Mutating an antibody Fv against a DUF6894 domain

The target is a DUF6894 domain-containing protein from Pseudomonadota. Its site spans a strand, the loop that follows it and the end of a nearby helix.

Target: MPMLYFFNIIEGSVEIPDPEGTDLPSWEAAQEEAAAVVRELSREFPGRFGSRSVLEVVTGCGRRVMALPIRGHWYSLT

Starting Fv: VH: EVQLQESGPSLVKPSQTLSLTCSVTGDSNIVYMRNWIRKFPGNKLEYMGYILFLGRTYYNPSLKSRISITRDTSKNQYYLQLNSVTTEDTATYYCARAGDGNVLVYWGQGTTLTVSS VL: DVLMTQTPLSLPVSLGDQASISCRSSQSVVRGRRPNRREWYLQKPGQSPKLLIYKISNRFSGVPDRFSGSGSGTDFTLKISRVEAEDLGVYYCFQHAHKPFTFGAGTKLELK

In silico complex, binder last:
Amino acid sequence: MPMLYFFNIIEGSVEIPDPEGTDLPSWEAAQEEAAAVVRELSREFPGRFGSRSVLEVVTGCGRRVMALPIRGHWYSLT
Amino acid sequence: EVQLQESGPSLVKPSQTLSLTCSVTGDSNIVYMRNWIRKFPGNKLEYMGYILFLGRTYYNPSLKSRISITRDTSKNQYYLQLNSVTTEDTATYYCARAGDGNVLVYWGQGTTLTVSS
Amino acid sequence: DVLMTQTPLSLPVSLGDQASISCRSSQSVVRGRRPNRREWYLQKPGQSPKLLIYKISNRFSGVPDRFSGSGSGTDFTLKISRVEAEDLGVYYCFQHAHKPFTFGAGTKLELK
Repeated sequence: MPMLYFFNIIEGSVEIPDPEGTDLPSWEAAQEEAAAVVRELSREFPGRFGSRSVLEVVTGCGRRVMALPIRGHWYSLT
Repeated sequence: EVQLQESGPSLVKPSQTLSLTCSVTGDSNIVYMRNWIRKFPGNKLEYMGYILFLGRTYYNPSLKSRISITRDTSKNQYYLQLNSVTTEDTATYYCARAGDGNVLVYWGQGTTLTVSS
Repeated sequence: DVLMTQTPLSLPVSLGDQASISCRSSQSVVRGRRPNRREWYLQKPGQSPKLLIYKISNRFSGVPDRFSGSGSGTDFTLKISRVEAEDLGVYYCFQHAHKPFTFGAGTKLELK
């Protein structure tokens, strides 16, 4: 379903809302975008995000549709 | 202990380009929104625009194509460029970093720019 | 654009007085799950703006409890229960729910 999706960063009690949003054609496209954003955040800013950091995806009408953990380089269990 | 400091000229002539730098210290977390705000003589505040951590920008339509905001994440700095200034651009310019909820929590001291012939 | 109308624009007080400053937005500032993107700032002479109240009613860290915020719909209010000398300056309301983000014109709190 085409709509505006907001990709918010949640770190415990701290929220960094996406002030722009992105027009995407479907839930599947939003999931792919969310995964790409998480990967870029982890790569670009290693060690900046803790294990509780989450990328929250919300629609323009405010519906929360998914949440992906953000994992920094220092978070590796290996 | 986040600190912001504006730097740049205090005087420019009409038609010139204003260039300002905001240096951020005490915090390496770049995910927070970086903002520019100005205060005119007479105490009116105007929100100018922001740059996000992945480089996406927003500009107040009142400034249109005259404004540019850029960043250098390796230096923890971001920049304001305002082209074709007039005396109406005389103001104190503030950089501000957002915190929780995109609230403008941390402000620089401000730098006063006069545009005069 | 969302116009933020502050009243009064000038508020003369004596120390110890209660003070009240109102802000009205020209349209609803609700967006998604964030209907409360409204703040109060104080700018003292020679200083940068300082956050007092965020999300309509929450005092920022270090702000004295004599400051309080309230509001609903298009209206929100800042109250000071007992004005002290350090409270003098210009108060601004701000909304960041709708672009462009806008400040009120300011209210100068000053001694009679």

Numbering is sequential along each chain. Binder residues are marked heavy or light, and unmarked residues are the target's. All structures and binding changes here are computed, not measured in a lab. Each step mutates the baseline, the best design so far, which changes only where stated.

1. Heavy R56Y + D100H + N102I. Heavy R56 forms a salt bridge with E20, while heavy D100 and N102 hydrogen-bond to the backbone of E15 and P17, respectively. With these mutations in place, the binder is predicted to fall far short of the baseline. No reliable pose emerges. Losing polar anchors is a plausible cause, though no single mutation can be blamed.

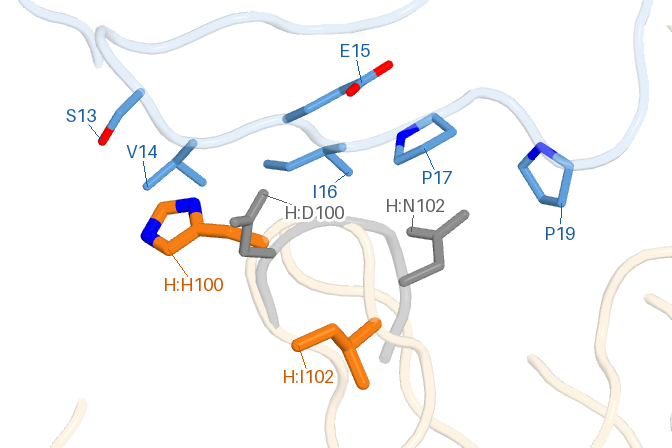
Heavy D100H + N102I laid onto the earlier pose near V14, E15 and P17, with old side chains gray, new ones orange and target residues blue. These views use one predicted model apiece and draw its polar contacts as dashes; the description keeps to bonds found in a majority of the models.

2. Heavy Y32F + G101P. Heavy Y32 rests on V14 and I16, and heavy G101 pairs backbone to backbone with E15. Predicted binding drops, and the pose is uncertain. Proline lacks an amide hydrogen and restricts the backbone, so it may disrupt that pairing.

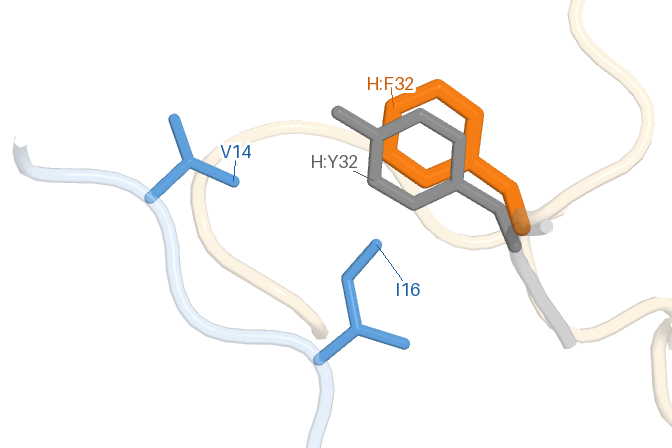
Heavy Y32F laid onto the earlier pose beside V14 and I16.

3. Heavy D100R + N102M. The original side chains lie against V14 and P17 and hydrogen-bond to the target's backbone. This variant is predicted to associate far less readily than the baseline. It has no dependable pose, but longer side chains may fit poorly this close to the target's main chain.

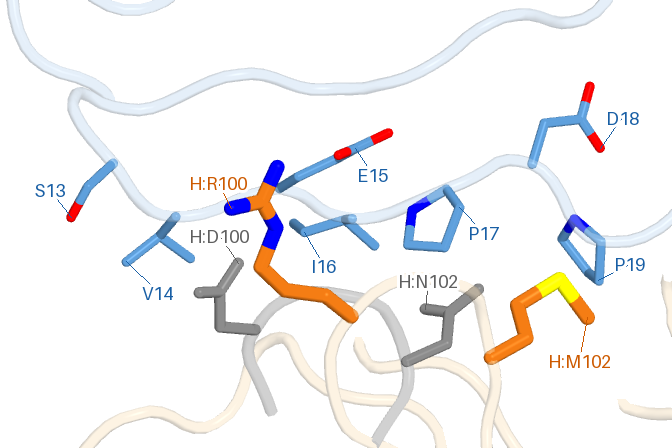
Heavy D100R + N102M near V14, E15 and P17.

4. Heavy N102V + light R31Y. Heavy N102 hydrogen-bonds to the P17 backbone, and light R31 touches F6. The binder's modelled grip loosens, with no clear pose. Like isoleucine and methionine, valine cannot form a side-chain hydrogen bond of asparagine's kind, which may be the common problem.

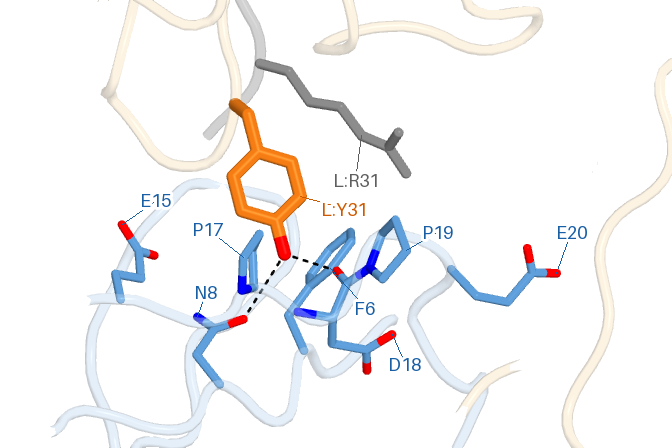
Light R31Y near F6, N8 and P17.

5. Heavy N102M + light R34W. Heavy N102 again gives way, along with light R34, which forms a salt bridge with E15. In this variant, the predicted hold is weaker. The pose is unresolved, and losing either polar interaction could be responsible.

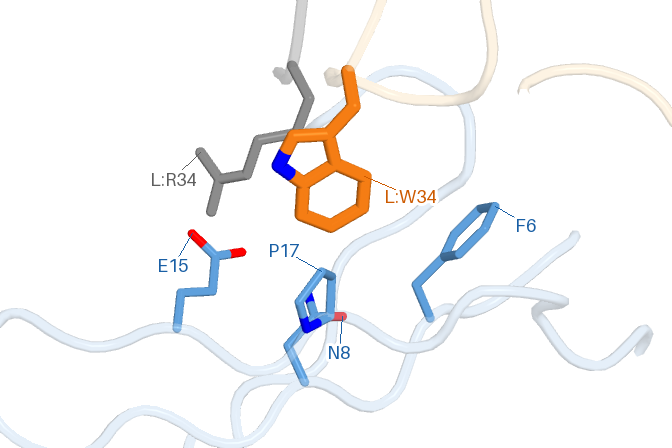
Light R34W near F6, E15 and P17.

6. Heavy F53Y + light R33S. Heavy F53 sits on I9 and L41. Light R33 touches G62 and pairs with E56, but lies near the like-charged R64. As for this pair, the binder is predicted to bind better, and it becomes the baseline. Heavy Y53 keeps its packing and adds F45, while light S33 only grazes G62. Fuller aromatic packing or relief of repulsion could explain the gain.

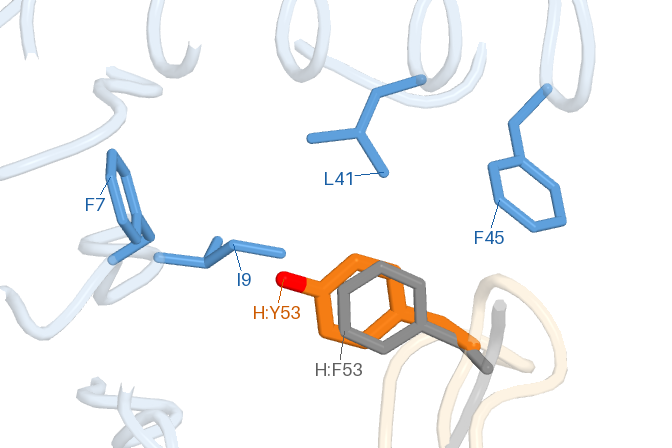
Heavy F53Y among F7, I9, L41 and F45.

7. Heavy Y32F + light R31Y. Heavy Y32 covers V14 and I16, while light R31 now has no lasting contact. With both mutations in place, the binder is predicted to outbind the baseline, and replaces it. Heavy F32 keeps the same nonpolar partners, and light Y31 meets F6. Each mutation appeared earlier in a losing pair, which points to heavy G101P and N102V as the likely liabilities there.

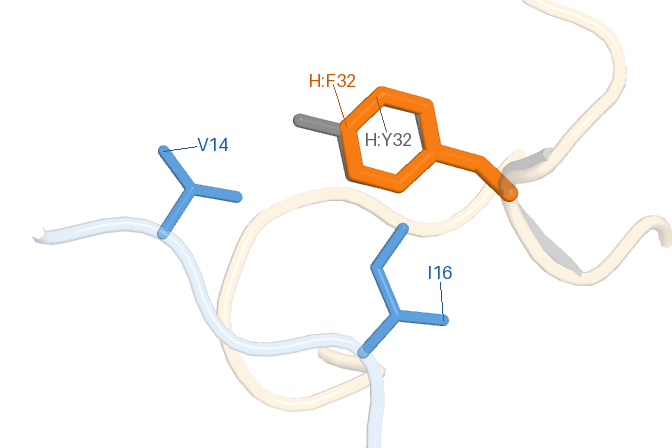
Heavy Y32F against V14 and I16.

8. Heavy Y50L + G101F. Heavy Y50 lies on P19 and hydrogen-bonds to E20, and heavy G101 pairs with the E15 backbone. Predicted binding drops sharply. Heavy L50 keeps P19 but loses E20. Heavy F101 retains the backbone bond and presses on E15, so the contacts explain little, though its bulk may strain a loop suited to glycine.

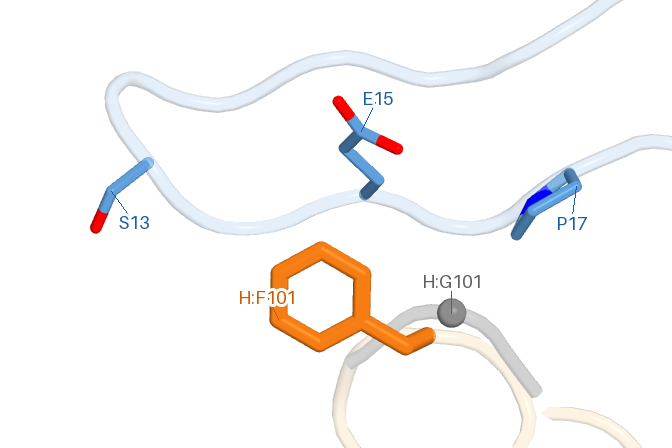
Heavy G101F near S13, E15 and P17.

9. Heavy Y53M + L54F + light Y31K. Heavy Y53 covers I9, L41 and F45, heavy L54 meets E40, L41 and E44, and light Y31 touches F6. The variant is predicted to associate less readily. Heavy M53 loses L41, heavy F54 trades E40 and E44 for V37, and light K31 leaves F6. A poorer fit along the helix probably contributes.

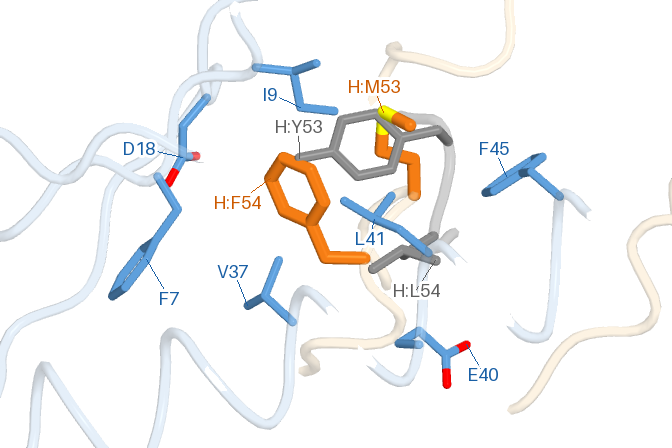
Heavy Y53M + L54F near I9, V37, L41 and F45.

10. Heavy Y50D + T57S. Heavy Y50 engages P19 and E20, while heavy T57 only brushes E20. The modelled grip stays about as it was, so neither mutation is kept. Heavy D50 retains P19, heavy S57 remains marginal, and heavy Y53 gains a hydrogen bond to the F7 backbone. The tyrosine's bond to E20 seems dispensable here, perhaps offset by such gains.

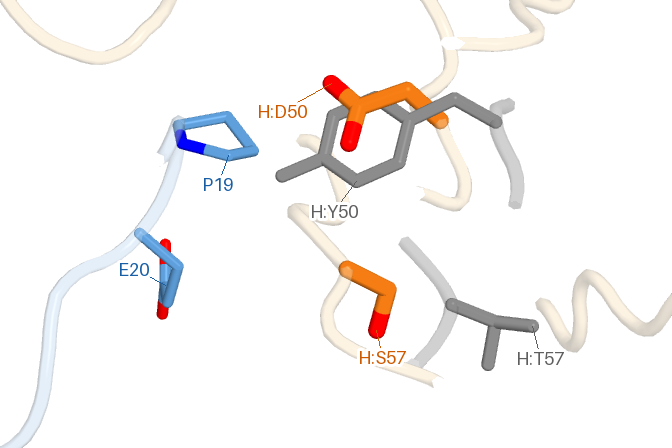
Heavy Y50D + T57S beside P19 and E20.

11. Heavy L54E + light S33L + K99R. Heavy L54 lies along the helix, light S33 grazes G62, and light K99 bonds to the P19 backbone and pairs with E20. In this variant, the predicted hold is far weaker, with no trustworthy pose. A glutamate facing E40 and E44 would invite repulsion, although the other mutations may contribute.

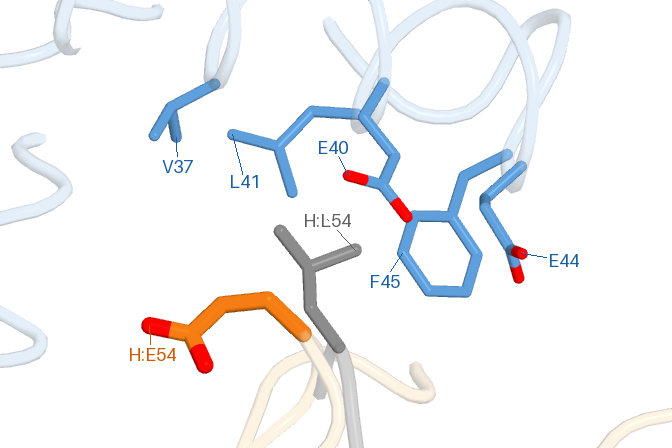
Heavy L54E laid onto the earlier pose near E40, L41 and E44.

12. Heavy F32R + L52Y + light K99R. Heavy F32 covers V14 and I16, heavy L52 touches P19, and light K99 engages P19 and E20. As for this set, the binder is predicted to bind worse. Heavy R32 bonds to the E15 backbone but loses V14, heavy Y52 adds D18, and light R99 keeps the salt bridge but loses the P19 bond. The new contacts may not repay the lost aromatic cover.

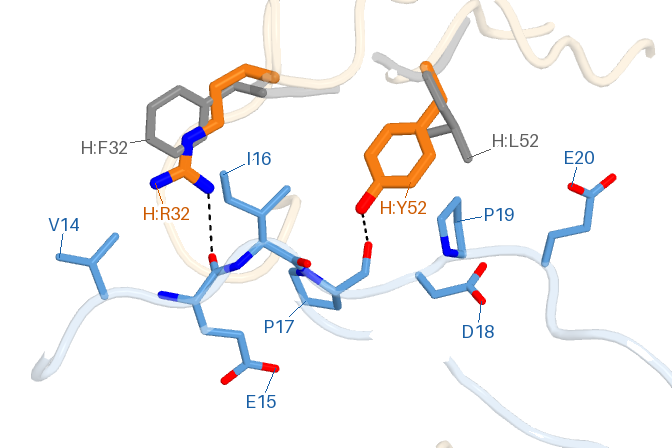
Heavy F32R + L52Y near V14, I16, D18 and P19.

13. Heavy N29D + light G32E. Heavy N29 hydrogen-bonds to R48, and light G32 hardly reaches G60. With these in place, the binder is predicted to surpass the baseline, and both are carried forward. Heavy D29 forms a salt bridge with R48, and light E32 touches C61. Charge pairing is an attractive explanation, though it is not tested alone.

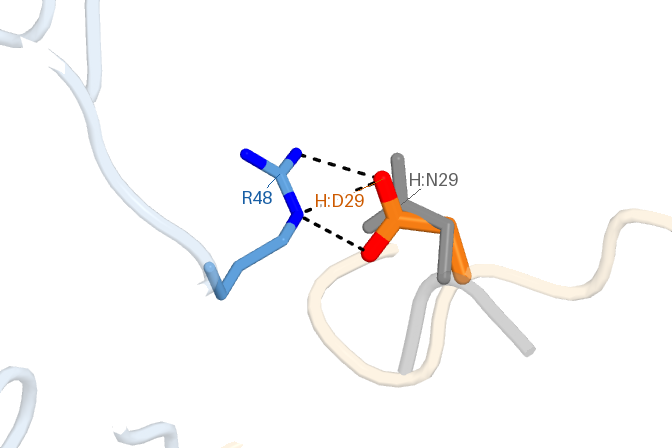
Heavy N29D beside R48.

14. Heavy V31L + D100S + light K99L. Heavy V31 meets I16, F45 and R48, heavy D100 touches V14 and bonds to the E15 backbone, and light K99 engages P19 and E20. Predicted binding rises, giving a new baseline. Heavy L31 also reaches F49, and light L99 rests on E20 without a salt bridge. Heavy S100 keeps aspartate's contacts, while light K55 now pairs with E15. Better hydrophobic filling and less negative charge near E15 may both help.

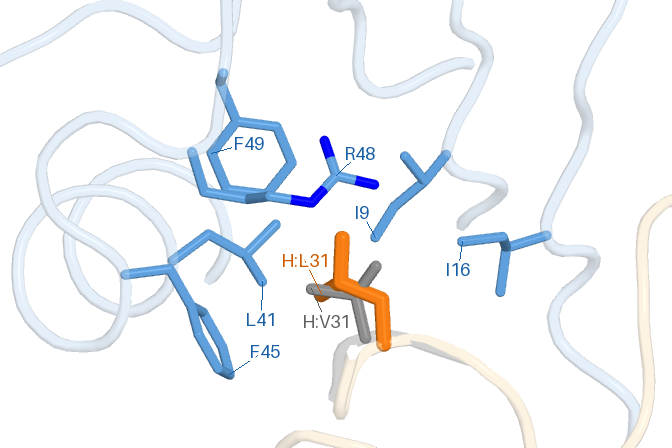
Heavy V31L among I16, F45, R48 and F49.

15. Heavy Y58F + S100E. Heavy Y58 has no persistent contact, and heavy S100 meets V14 and the E15 backbone. The variant is predicted to associate about as readily as the baseline. Heavy F58 stays out of contact. Heavy E100 preserves the backbone bond but brings like charge near E15, and the light K55 salt bridge disappears. Keeping the bond may matter more than the charge.

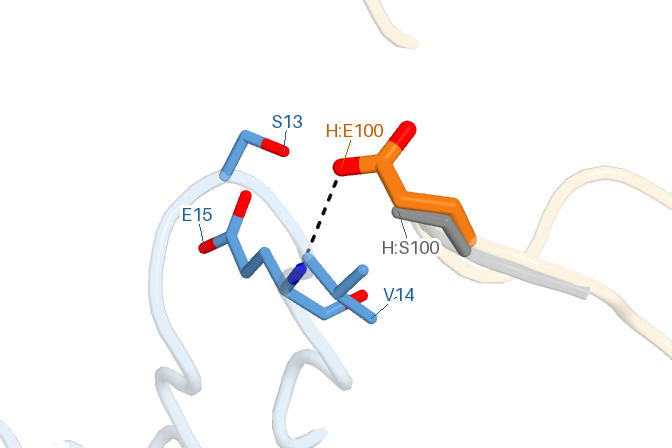
Heavy S100E near S13, V14 and E15.

16. Heavy L52Q + light V29S + R38L. Heavy L52 touches P19, and neither light residue steadily contacts the target. The modelled grip is essentially unchanged. Heavy Q52 bonds to the P17 backbone, and the light positions remain uninvolved. The heavy Y50 hydrogen bond and heavy R56 salt bridge to E20 lapse, but heavy R56 finds E33, so gains and losses may cancel.

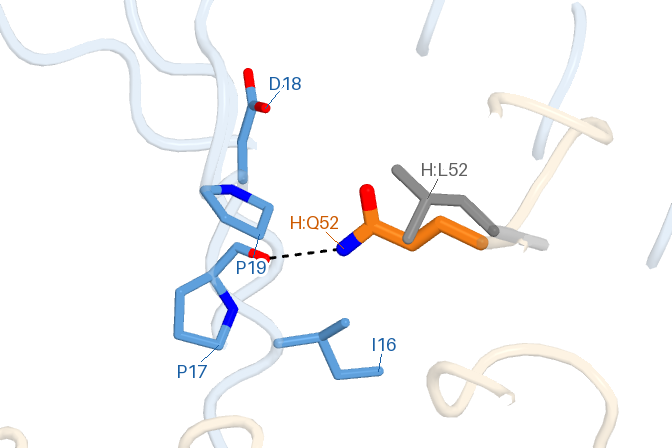
Heavy L52Q near P17, D18 and P19.

17. Heavy Y50N + L54V. Heavy Y50 engages P19 and E20, and heavy L54 spans E40, L41, E44 and F45. In this variant, the predicted hold is weaker. Heavy N50 loses contact, heavy V54 only skims E40, and heavy R56 loses its salt bridge to E20. Valine looks too short to cover the helix, and losing P19 may add to the cost.

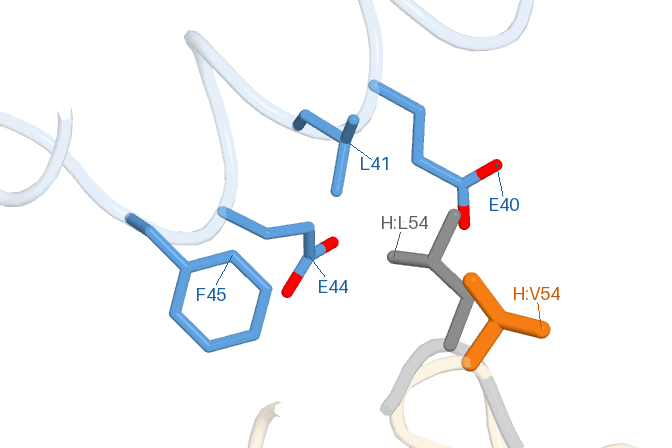
Heavy L54V facing E40, L41, E44 and F45.

18. Heavy L52M + G101I. Heavy L52 rests on P19, and heavy G101 pairs with the E15 backbone. As for this pair, the binder is predicted to bind far worse. Heavy M52 keeps P19, but heavy I101 loses contact, heavy S100 takes over the backbone pairing, and polar links to E20 lapse. A branched side chain probably distorts this glycine-bearing loop.

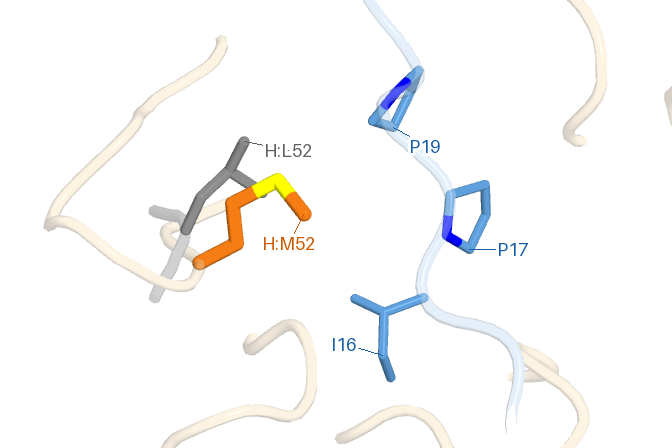
Heavy L52M near I16, P17 and P19.

The best design comes from step 14 and is predicted, with a confident interface, to bind far better than the start. It carries heavy N29D + V31L + Y32F + F53Y + D100S and light R31Y + G32E + R33S + K99L.

Final Fv: VH: EVQLQESGPSLVKPSQTLSLTCSVTGDSDILFMRNWIRKFPGNKLEYMGYILYLGRTYYNPSLKSRISITRDTSKNQYYLQLNSVTTEDTATYYCARAGSGNVLVYWGQGTTLTVSS VL: DVLMTQTPLSLPVSLGDQASISCRSSQSVVYESRPNRREWYLQKPGQSPKLLIYKISNRFSGVPDRFSGSGSGTDFTLKISRVEAEDLGVYYCFQHAHLPFTFGAGTKLELK

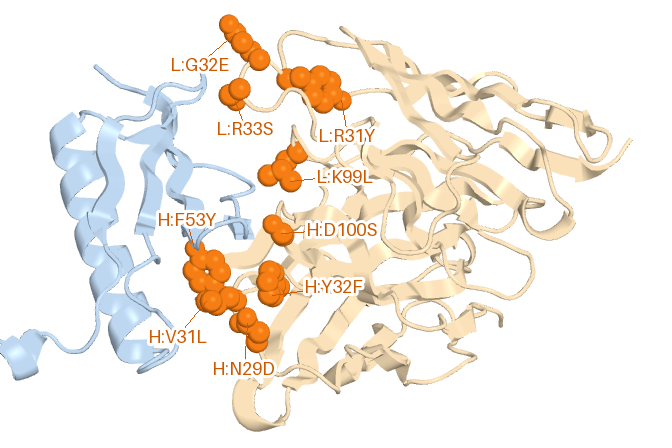
The final complex, with the target pale blue, the binder pale orange and side chains that differ from the start as orange spheres.

The predictions favor an interface carried mainly by the heavy chain. Along the V14 to P17 stretch, they favor glycine at heavy 101, asparagine at heavy 102 and a backbone-bonding side chain such as serine at heavy 100. Over the hydrophobic surface of I9, V14, I16, L41, F45 and F49, they favor leucine at heavy 31 and 54 and aromatic rings at heavy 32 and 53. An acid at heavy 29 complements R48. Around P19 and E20, heavy 50 and 52 accept some polar replacements, and light 99 needs no positive charge.

The changes to avoid, according to the predictions, are proline or bulk at heavy 101, nonpolar residues at heavy 102, and shorter, aromatic or acidic residues at heavy 54. Because every step combines mutations, these preferences remain inferences from recurring patterns.